The binder covers a mostly helical face of the HPt domain-containing protein from Polaribacter reichenbachii, where methionine, isoleucine and phenylalanine side chains lie among polar and charged ones. It is a nanobody, touching this surface with its three CDR loops and part of its framework.

Target sequence: MCRGNKESILKMVEVFIDQIPKFINELNTAFSDNDLLKIKNEVHKIKPTVHFFGAFKLKEQLLVIDGKTVNELGEIDLKHIIKNINFYASEVINELKTDYKIN

Starting nanobody: QVQLVESGGGLVQAGGSLRLSCAASGYTFNIPLIGWYRQAPGKERELVAGILTLSGATYYADSVKGRFTISRDNAKNTVYLQMNSLKPEDTAVYYCAALRRGGRLSLYWGQGTQVTVSS

Co-folded model of the target and the binder:
Amino acid sequence: MCRGNKESILKMVEVFIDQIPKFINELNTAFSDNDLLKIKNEVHKIKPTVHFFGAFKLKEQLLVIDGKTVNELGEIDLKHIIKNINFYASEVINELKTDYKIN
Amino acid sequence: QVQLVESGGGLVQAGGSLRLSCAASGYTFNIPLIGWYRQAPGKERELVAGILTLSGATYYADSVKGRFTISRDNAKNTVYLQMNSLKPEDTAVYYCAALRRGGRLSLYWGQGTQVTVSS
């Protein structure tokens, strides 16, 4: 049995929106530190929630990382992928704020 | 469907502690965020604490920061709310809720558990 409350749902969306910058900060720090395992772990942790909110473009970039071993991550243009993740994460925040009328 | 069962409520003196449990059963795969709401008499229901199910990242309302701790036992599909340094203003019905999507966003609610903090 499921019962939605518009204000309660909105508050949980706000909680998710607030986590996106935290994920990005952790990801950028791990990239600066060349900590490939940390990058993979952070991507793995957020991917299902990004999928849930329908952030398709962001999800596609996360899948590039999630689909590779740590050794394989060292062999790709990870800087470009991290740049894309930063960009699409910003778009997700803006889209959710617009869709749910959050400032 | 998902079923949420709260337990651990009761009567406690101010300054005391309680631990609430929220056991989730059924189809729990696609629940990104689960949390505790409370509703005091005559007030709107408010989100007190939340947790992202995979990352473990947490949220707390300002009124409970430093006193309440949300946690999850992944093996048991159970979310806990440790409530310390309880105050009379914490008196409310506490509800566990899980955010999910089945076309649109919705919440699954538990039945609630009463917490009463006496002076």

All structures and binding outcomes here are computed, not measured in the lab. Numbering runs sequentially along each chain, without an antibody scheme. Each candidate is built from and compared with the reference, the best design so far, which is initially the starting nanobody.

Compared with the reference, does the candidate with L54R, L99P and G103R bind better? No, predicted binding declines. In the reference, binder Leu54 in CDR2 rests on target Pro48, while in CDR3 Leu99 meets target Met12 and Phe52, and Gly103 has no steady partner. The candidate cannot be placed reliably on the target, so its contacts offer no explanation.

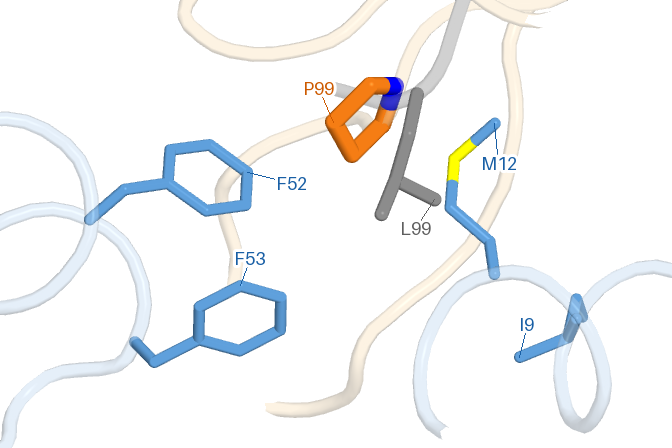
L99P is shown with the old side chain in gray, the new one in orange, and target Ile9, Met12, Phe52 and Phe53 in blue. Throughout, dashed lines are the polar contacts of just the one model drawn; the text follows the consensus of the predictions, so the two can differ.

Would I34V, R100L and R101V hurt how the binder sticks? Yes, they are predicted to hurt. Binder Ile34 and Arg100 only graze the target, but Arg101 in CDR3 lies against target Phe52 and hydrogen-bonds to its backbone. A valine side chain cannot make that bond, a possible cause, although no dependable pose emerges.

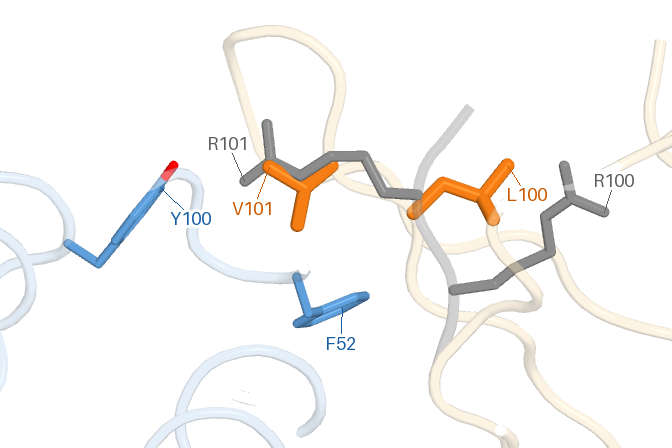
R101V and R100L appear with target Phe52 and Tyr100.

Do P32W, R101M and Y108Q reduce the binder's hold? Yes, the modelled hold is greatly reduced. Binder Pro32 in CDR1 sits against target Thr49 and Phe52, and binder Tyr108 against target Cys2. Tryptophan may crowd the first site, and methionine lacks the hydrogen-bond donors of Arg101, but the candidate's placement is too uncertain to confirm either idea.

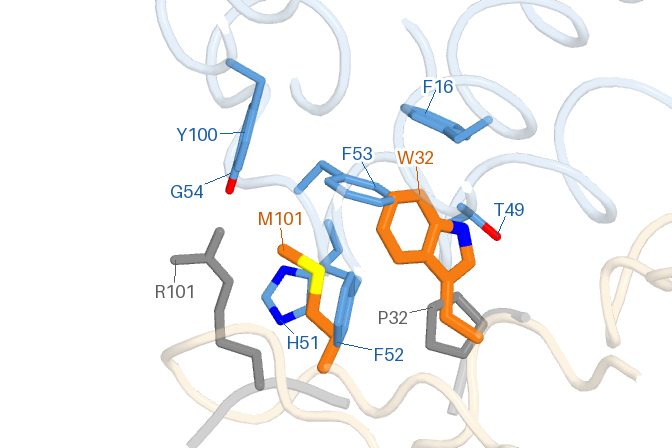
P32W and R101M are laid onto the reference pose near target Thr49, His51 and Phe52.

Do L54R and L99P alone strengthen, weaken or preserve binding? They weaken it sharply, by this prediction. The binder leucines that touch target Pro48, Met12 and Phe52 are replaced again, now without G103R. The larger loss suggests that Arg103 softens the damage, though neither candidate has a trustworthy pose to show how.

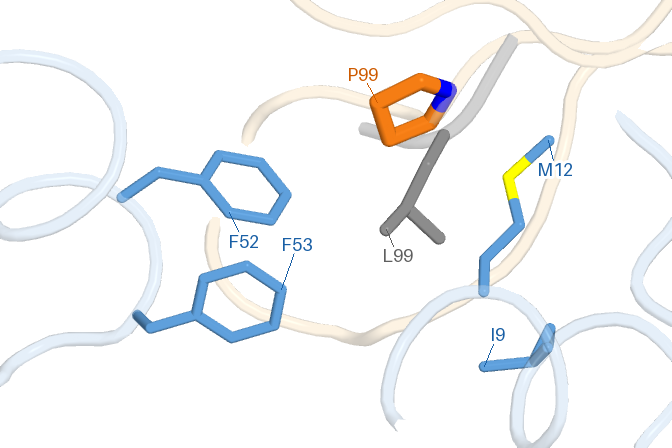
L99P is overlaid on the reference pose beside target Ile9, Met12, Phe52 and Phe53.

Does combining N30G, P32I and L33I improve binding, or is it a liability? It is a predicted liability. In the reference's CDR1, Asn30 brushes target Phe52, Pro32 covers target Thr49 and Phe52, and Leu33 meets target Met12 and Val15. Adding glycine while removing proline may loosen the loop, but the new contacts cannot be established.

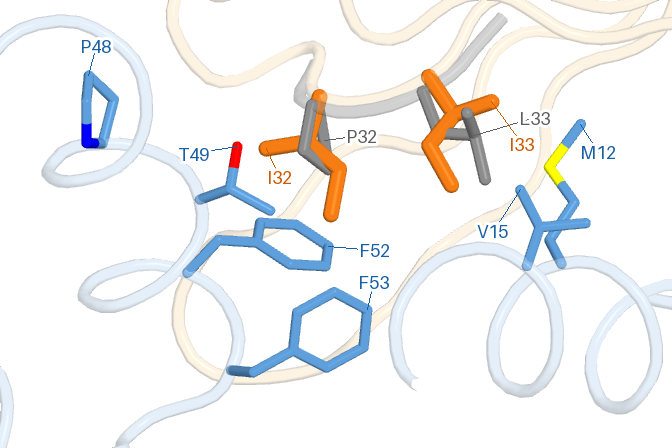
L33I and P32I are laid onto the reference pose near target Met12, Val15, Thr49 and Phe52.

Does the candidate with R101G, S106M and L107N improve on the reference? No, computed binding declines steeply. Binder Ser106 makes only glancing contact, but Leu107 nestles against target Ser8, Ile9 and Met12 and shares a backbone hydrogen bond with target Arg3. Polar asparagine probably suits that largely nonpolar patch poorly, and glycine removes the Arg101 side chain altogether. No reliable pose is available to check this.

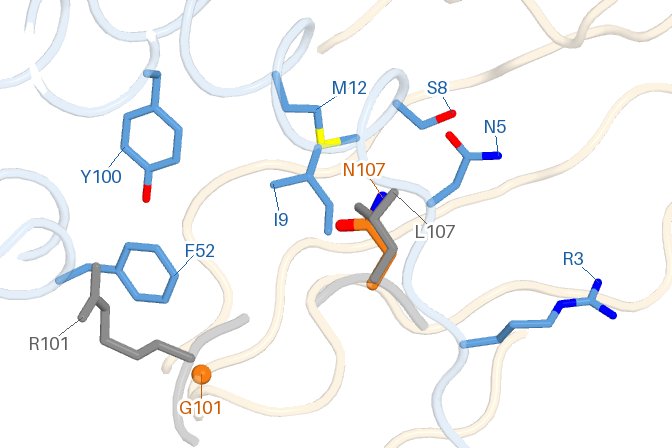
L107N and R101G are overlaid on the reference pose with target Ser8, Ile9, Met12 and Phe52.

Would L54R and S55M hurt binding? No, they are predicted to help greatly, and this candidate becomes the reference. Binder Arg54 keeps leucine's contact with target Pro48. Where binder Ser55 touches target Lys45, Met55 reaches target Phe16, Gln19, Ile46 and Thr49. A long, flexible, nonpolar side chain plausibly fills this hollow better, although the two replacements are not tested separately. Elsewhere, binder Tyr59 and Trp109 gain hydrogen bonds to target Lys11 and Asn5, while binder Leu107 loses its backbone bond.

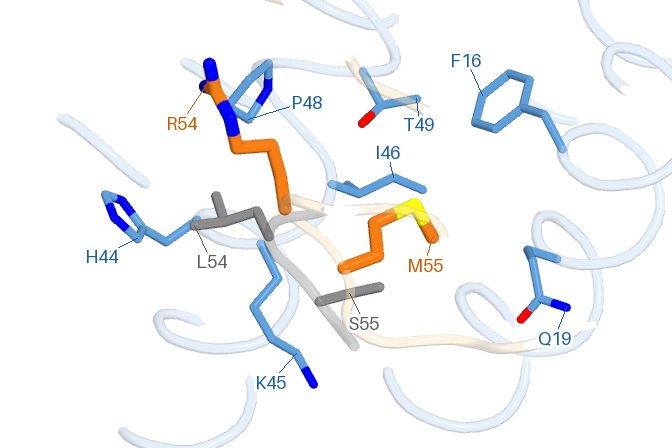
S55M and L54R appear with target Phe16, Gln19, Ile46, Pro48 and Thr49.

Do L33I and G103R loosen the hold on the target? No, the predicted hold becomes firmer, and both replacements join the reference. Binder Ile33 keeps target Met12 but gives up target Val15, and Arg103, like the glycine before it, has no consistent partner. These contacts do not explain the gain.

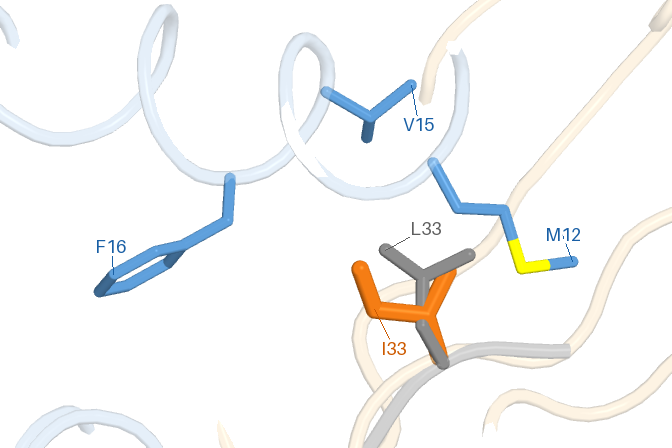
L33I is shown beside target Met12, Val15 and Phe16.

Is binding strengthened, weakened or preserved by N30G and M55S? It is much weakened, by this prediction. Binder position 30 skims target Phe52 either way. Ser55, however, touches only target Lys45, abandoning methionine's contacts with target Phe16, Gln19, Ile46 and Thr49. Emptying that hollow is the likelier cause, though the glycine may contribute.

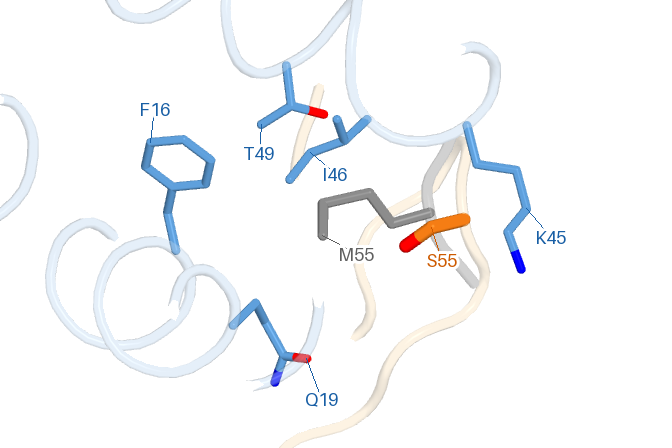
M55S appears with target Phe16, Gln19, Lys45, Ile46 and Thr49.

Are I33E and L107F an improvement or a liability? They are predicted to be a serious liability. Binder Ile33 and Leu107 both lean on target Met12, with Leu107 also against target Ser8 and Ile9. Glutamate would bring charge to a greasy surface, and phenylalanine may be too bulky. Both remain inferences, since the candidate finds no convincing pose.

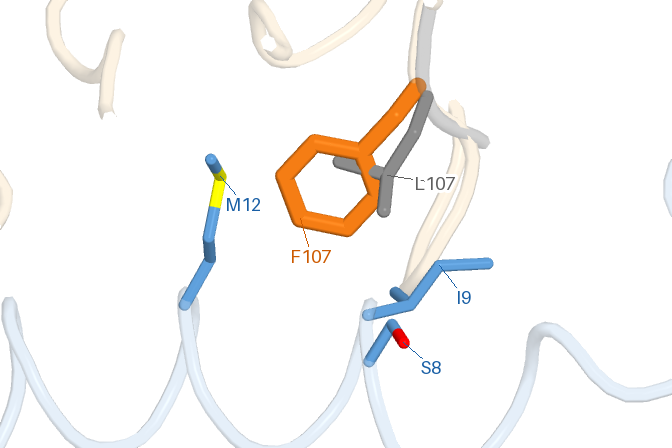
L107F is laid onto the reference pose near target Ser8, Ile9 and Met12.

Against the reference, do L52T, R54A and A57V improve binding? No, modelled binding falls a long way. Binder Leu52 covers target Val15, Phe16 and Gln19, whereas Thr52 keeps only Gln19, adding a hydrogen bond to it. Binder Ala54 loses target Pro48, Val57 adds target Lys22, and Met55 slips off target Phe16 and Thr49. The new contacts apparently cannot repay the lost nonpolar packing in CDR2.

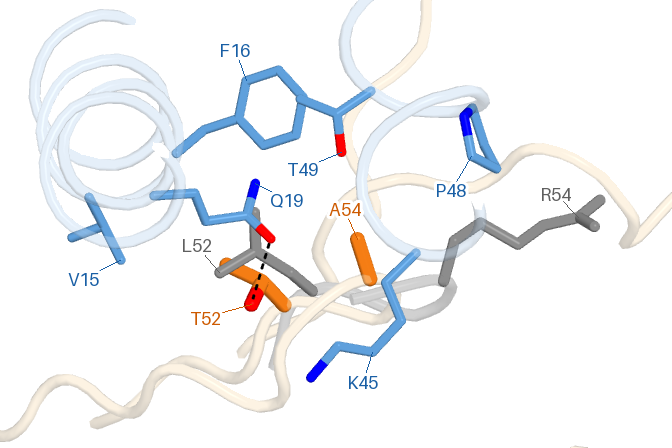
L52T and R54A are shown with target Val15, Phe16, Gln19 and Pro48.

Would N30G and P32I hurt how the binder sticks? Yes, they are predicted to hurt badly. Binder Ile32 touches target Phe52 as proline does, while Gly30 loses a faint contact there. The pose shifts, taking binder Leu52 off target Val15 and Gln19, and binder Arg54 off target Pro48. A more flexible CDR1 may be unsettling the fit of CDR2.

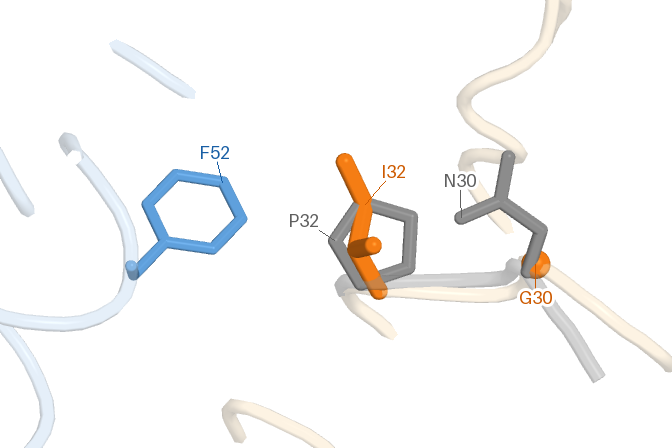
P32I and N30G appear beside target Phe52, with the old binder laid onto the new pose.

Do P32I, I34V and L99P reduce the hold? No, the computed hold is firmer, and this candidate becomes the reference. The pose shifts, and binder Ile32 spans target Pro48, Thr49 and Phe52, where proline meets only Phe52. Binder Val34 loses a marginal contact with target Met12. Binder Pro99 keeps target Phe52 and trades target Met12 and Phe53 for Ile9. Both P32I and L99P also occur in losing candidates, so their value seems to depend on the surrounding residues.

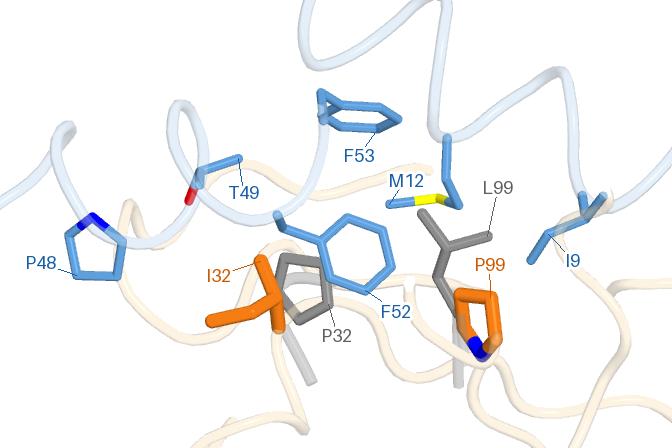
L99P and P32I are shown with target Ile9, Met12, Pro48, Thr49 and Phe52.

Do R54L and R103H strengthen, weaken or preserve binding? They weaken it greatly, by this prediction. In the current reference, binder Arg103 forms a salt bridge with target Asp99, and its backbone hydrogen-bonds to target Tyr100. Shorter, mostly uncharged histidine keeps neither. Binder Arg104 takes over the salt bridge, but binder Arg101 and Leu105 leave target Phe52. Since Leu54 still touches target Pro48, the disturbed CDR3 is the more plausible cause.

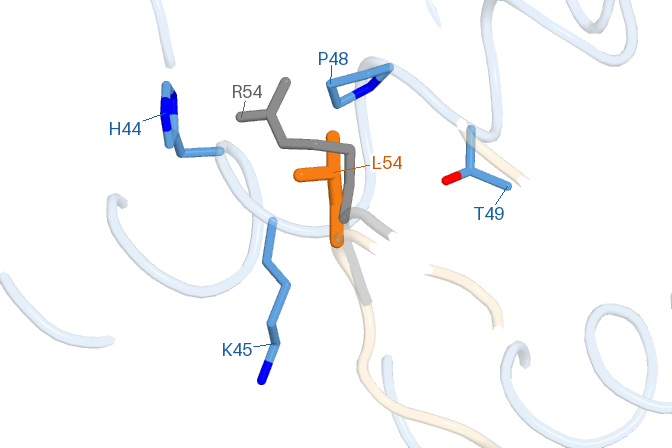
R54L appears with target His44, Lys45, Pro48 and Thr49.

Does pairing R54F with M55N improve binding, or is it a liability? It is a predicted liability. Binder Phe54 leaves target Pro48 for Phe16, Gln19, Lys45 and Ile46, while binder Asn55 exchanges methionine's packing for a hydrogen bond to target Gln19. The ring seems to stand in only partly for methionine, and binder Pro99 also loses target Ile9.

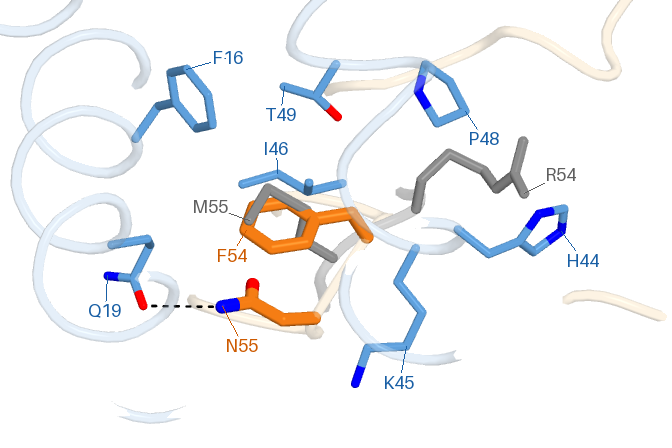
R54F and M55N are shown with target Phe16, Gln19, Lys45, Ile46 and Pro48.

Does the candidate with P99R and R101N bind better than the reference? No, predicted binding drops heavily. Binder Pro99 lies against target Ile9 and Phe52, an unlikely home for a long, charged arginine. Binder Arg101 rests on target His51 and Phe52 and bonds to the His51 backbone, which asparagine may be too short to reach. The candidate's own pose is unresolved.

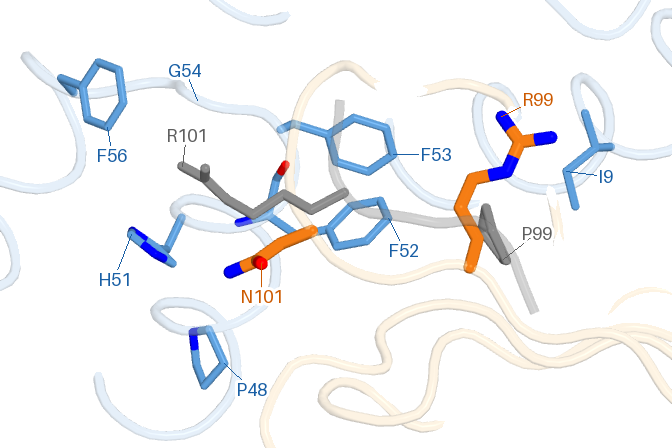
R101N and P99R are overlaid on the reference pose near target Ile9, His51 and Phe52.

Would M55F and L105D hurt binding? Yes, they are predicted to hurt severely. Binder Phe55 retains methionine's partners and adds target Lys45. In CDR3, Leu105 covers target Phe52 and Tyr100, whereas Asp105 touches target Lys6 instead. Losing nonpolar cover on those rings is the likelier problem, though a cost from the bulkier Phe55 cannot be excluded.

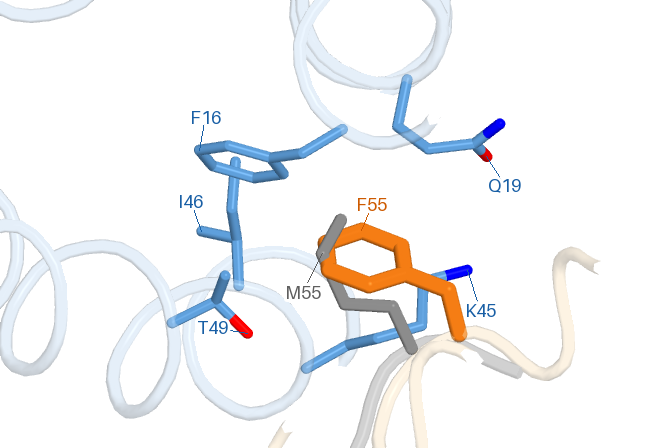
M55F appears with target Phe16, Gln19, Lys45, Ile46 and Thr49.

The best design overall carries P32I, L33I, I34V, L54R, S55M, L99P and G103R. It is predicted to bind far better than the starting nanobody, and its interface is modelled with confidence.

Final sequence: QVQLVESGGGLVQAGGSLRLSCAASGYTFNIIIVGWYRQAPGKERELVAGILTRMGATYYADSVKGRFTISRDNAKNTVYLQMNSLKPEDTAVYYCAAPRRGRRLSLYWGQGTQVTVSS

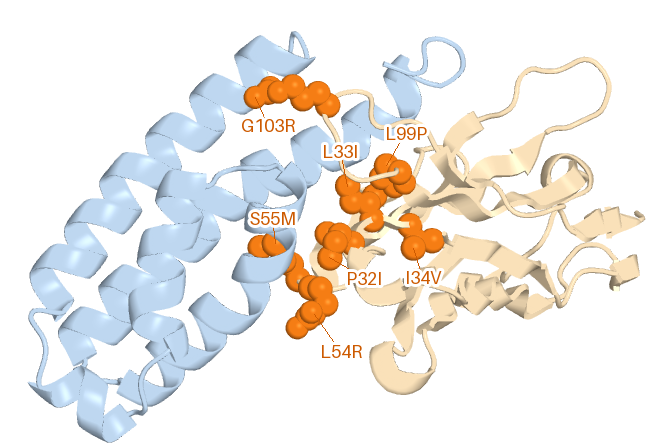
The whole final complex shows the target in pale blue and the binder in pale orange, with side chains that differ from the start as orange spheres.

The predictions favor broad nonpolar coverage of this target, though replacements come in groups and individual roles remain inferences. In CDR2, they favor methionine at 55 for the hollow formed by target Phe16, Gln19, Ile46 and Thr49, leucine at 52 over target Met12, Val15 and Phe16, and a side chain at 54, such as arginine, long enough to reach target Pro48.

Around target Phe52, the favored arrangement combines the binder's nonpolar Ile32, Pro99 and Leu105, while binder Ile33 and Leu107 cover target Met12 and Ile9, respectively. Arginines supply the polar links in CDR3, with 101 bonding to the backbone of target His51 and 103 pairing with target Asp99.

The predictions disfavor combinations that put small polar residues at binder positions 52 or 55, charges at 33, 99 or 105, or glycine at 30, as well as those that replace binder Arg101 or Leu107.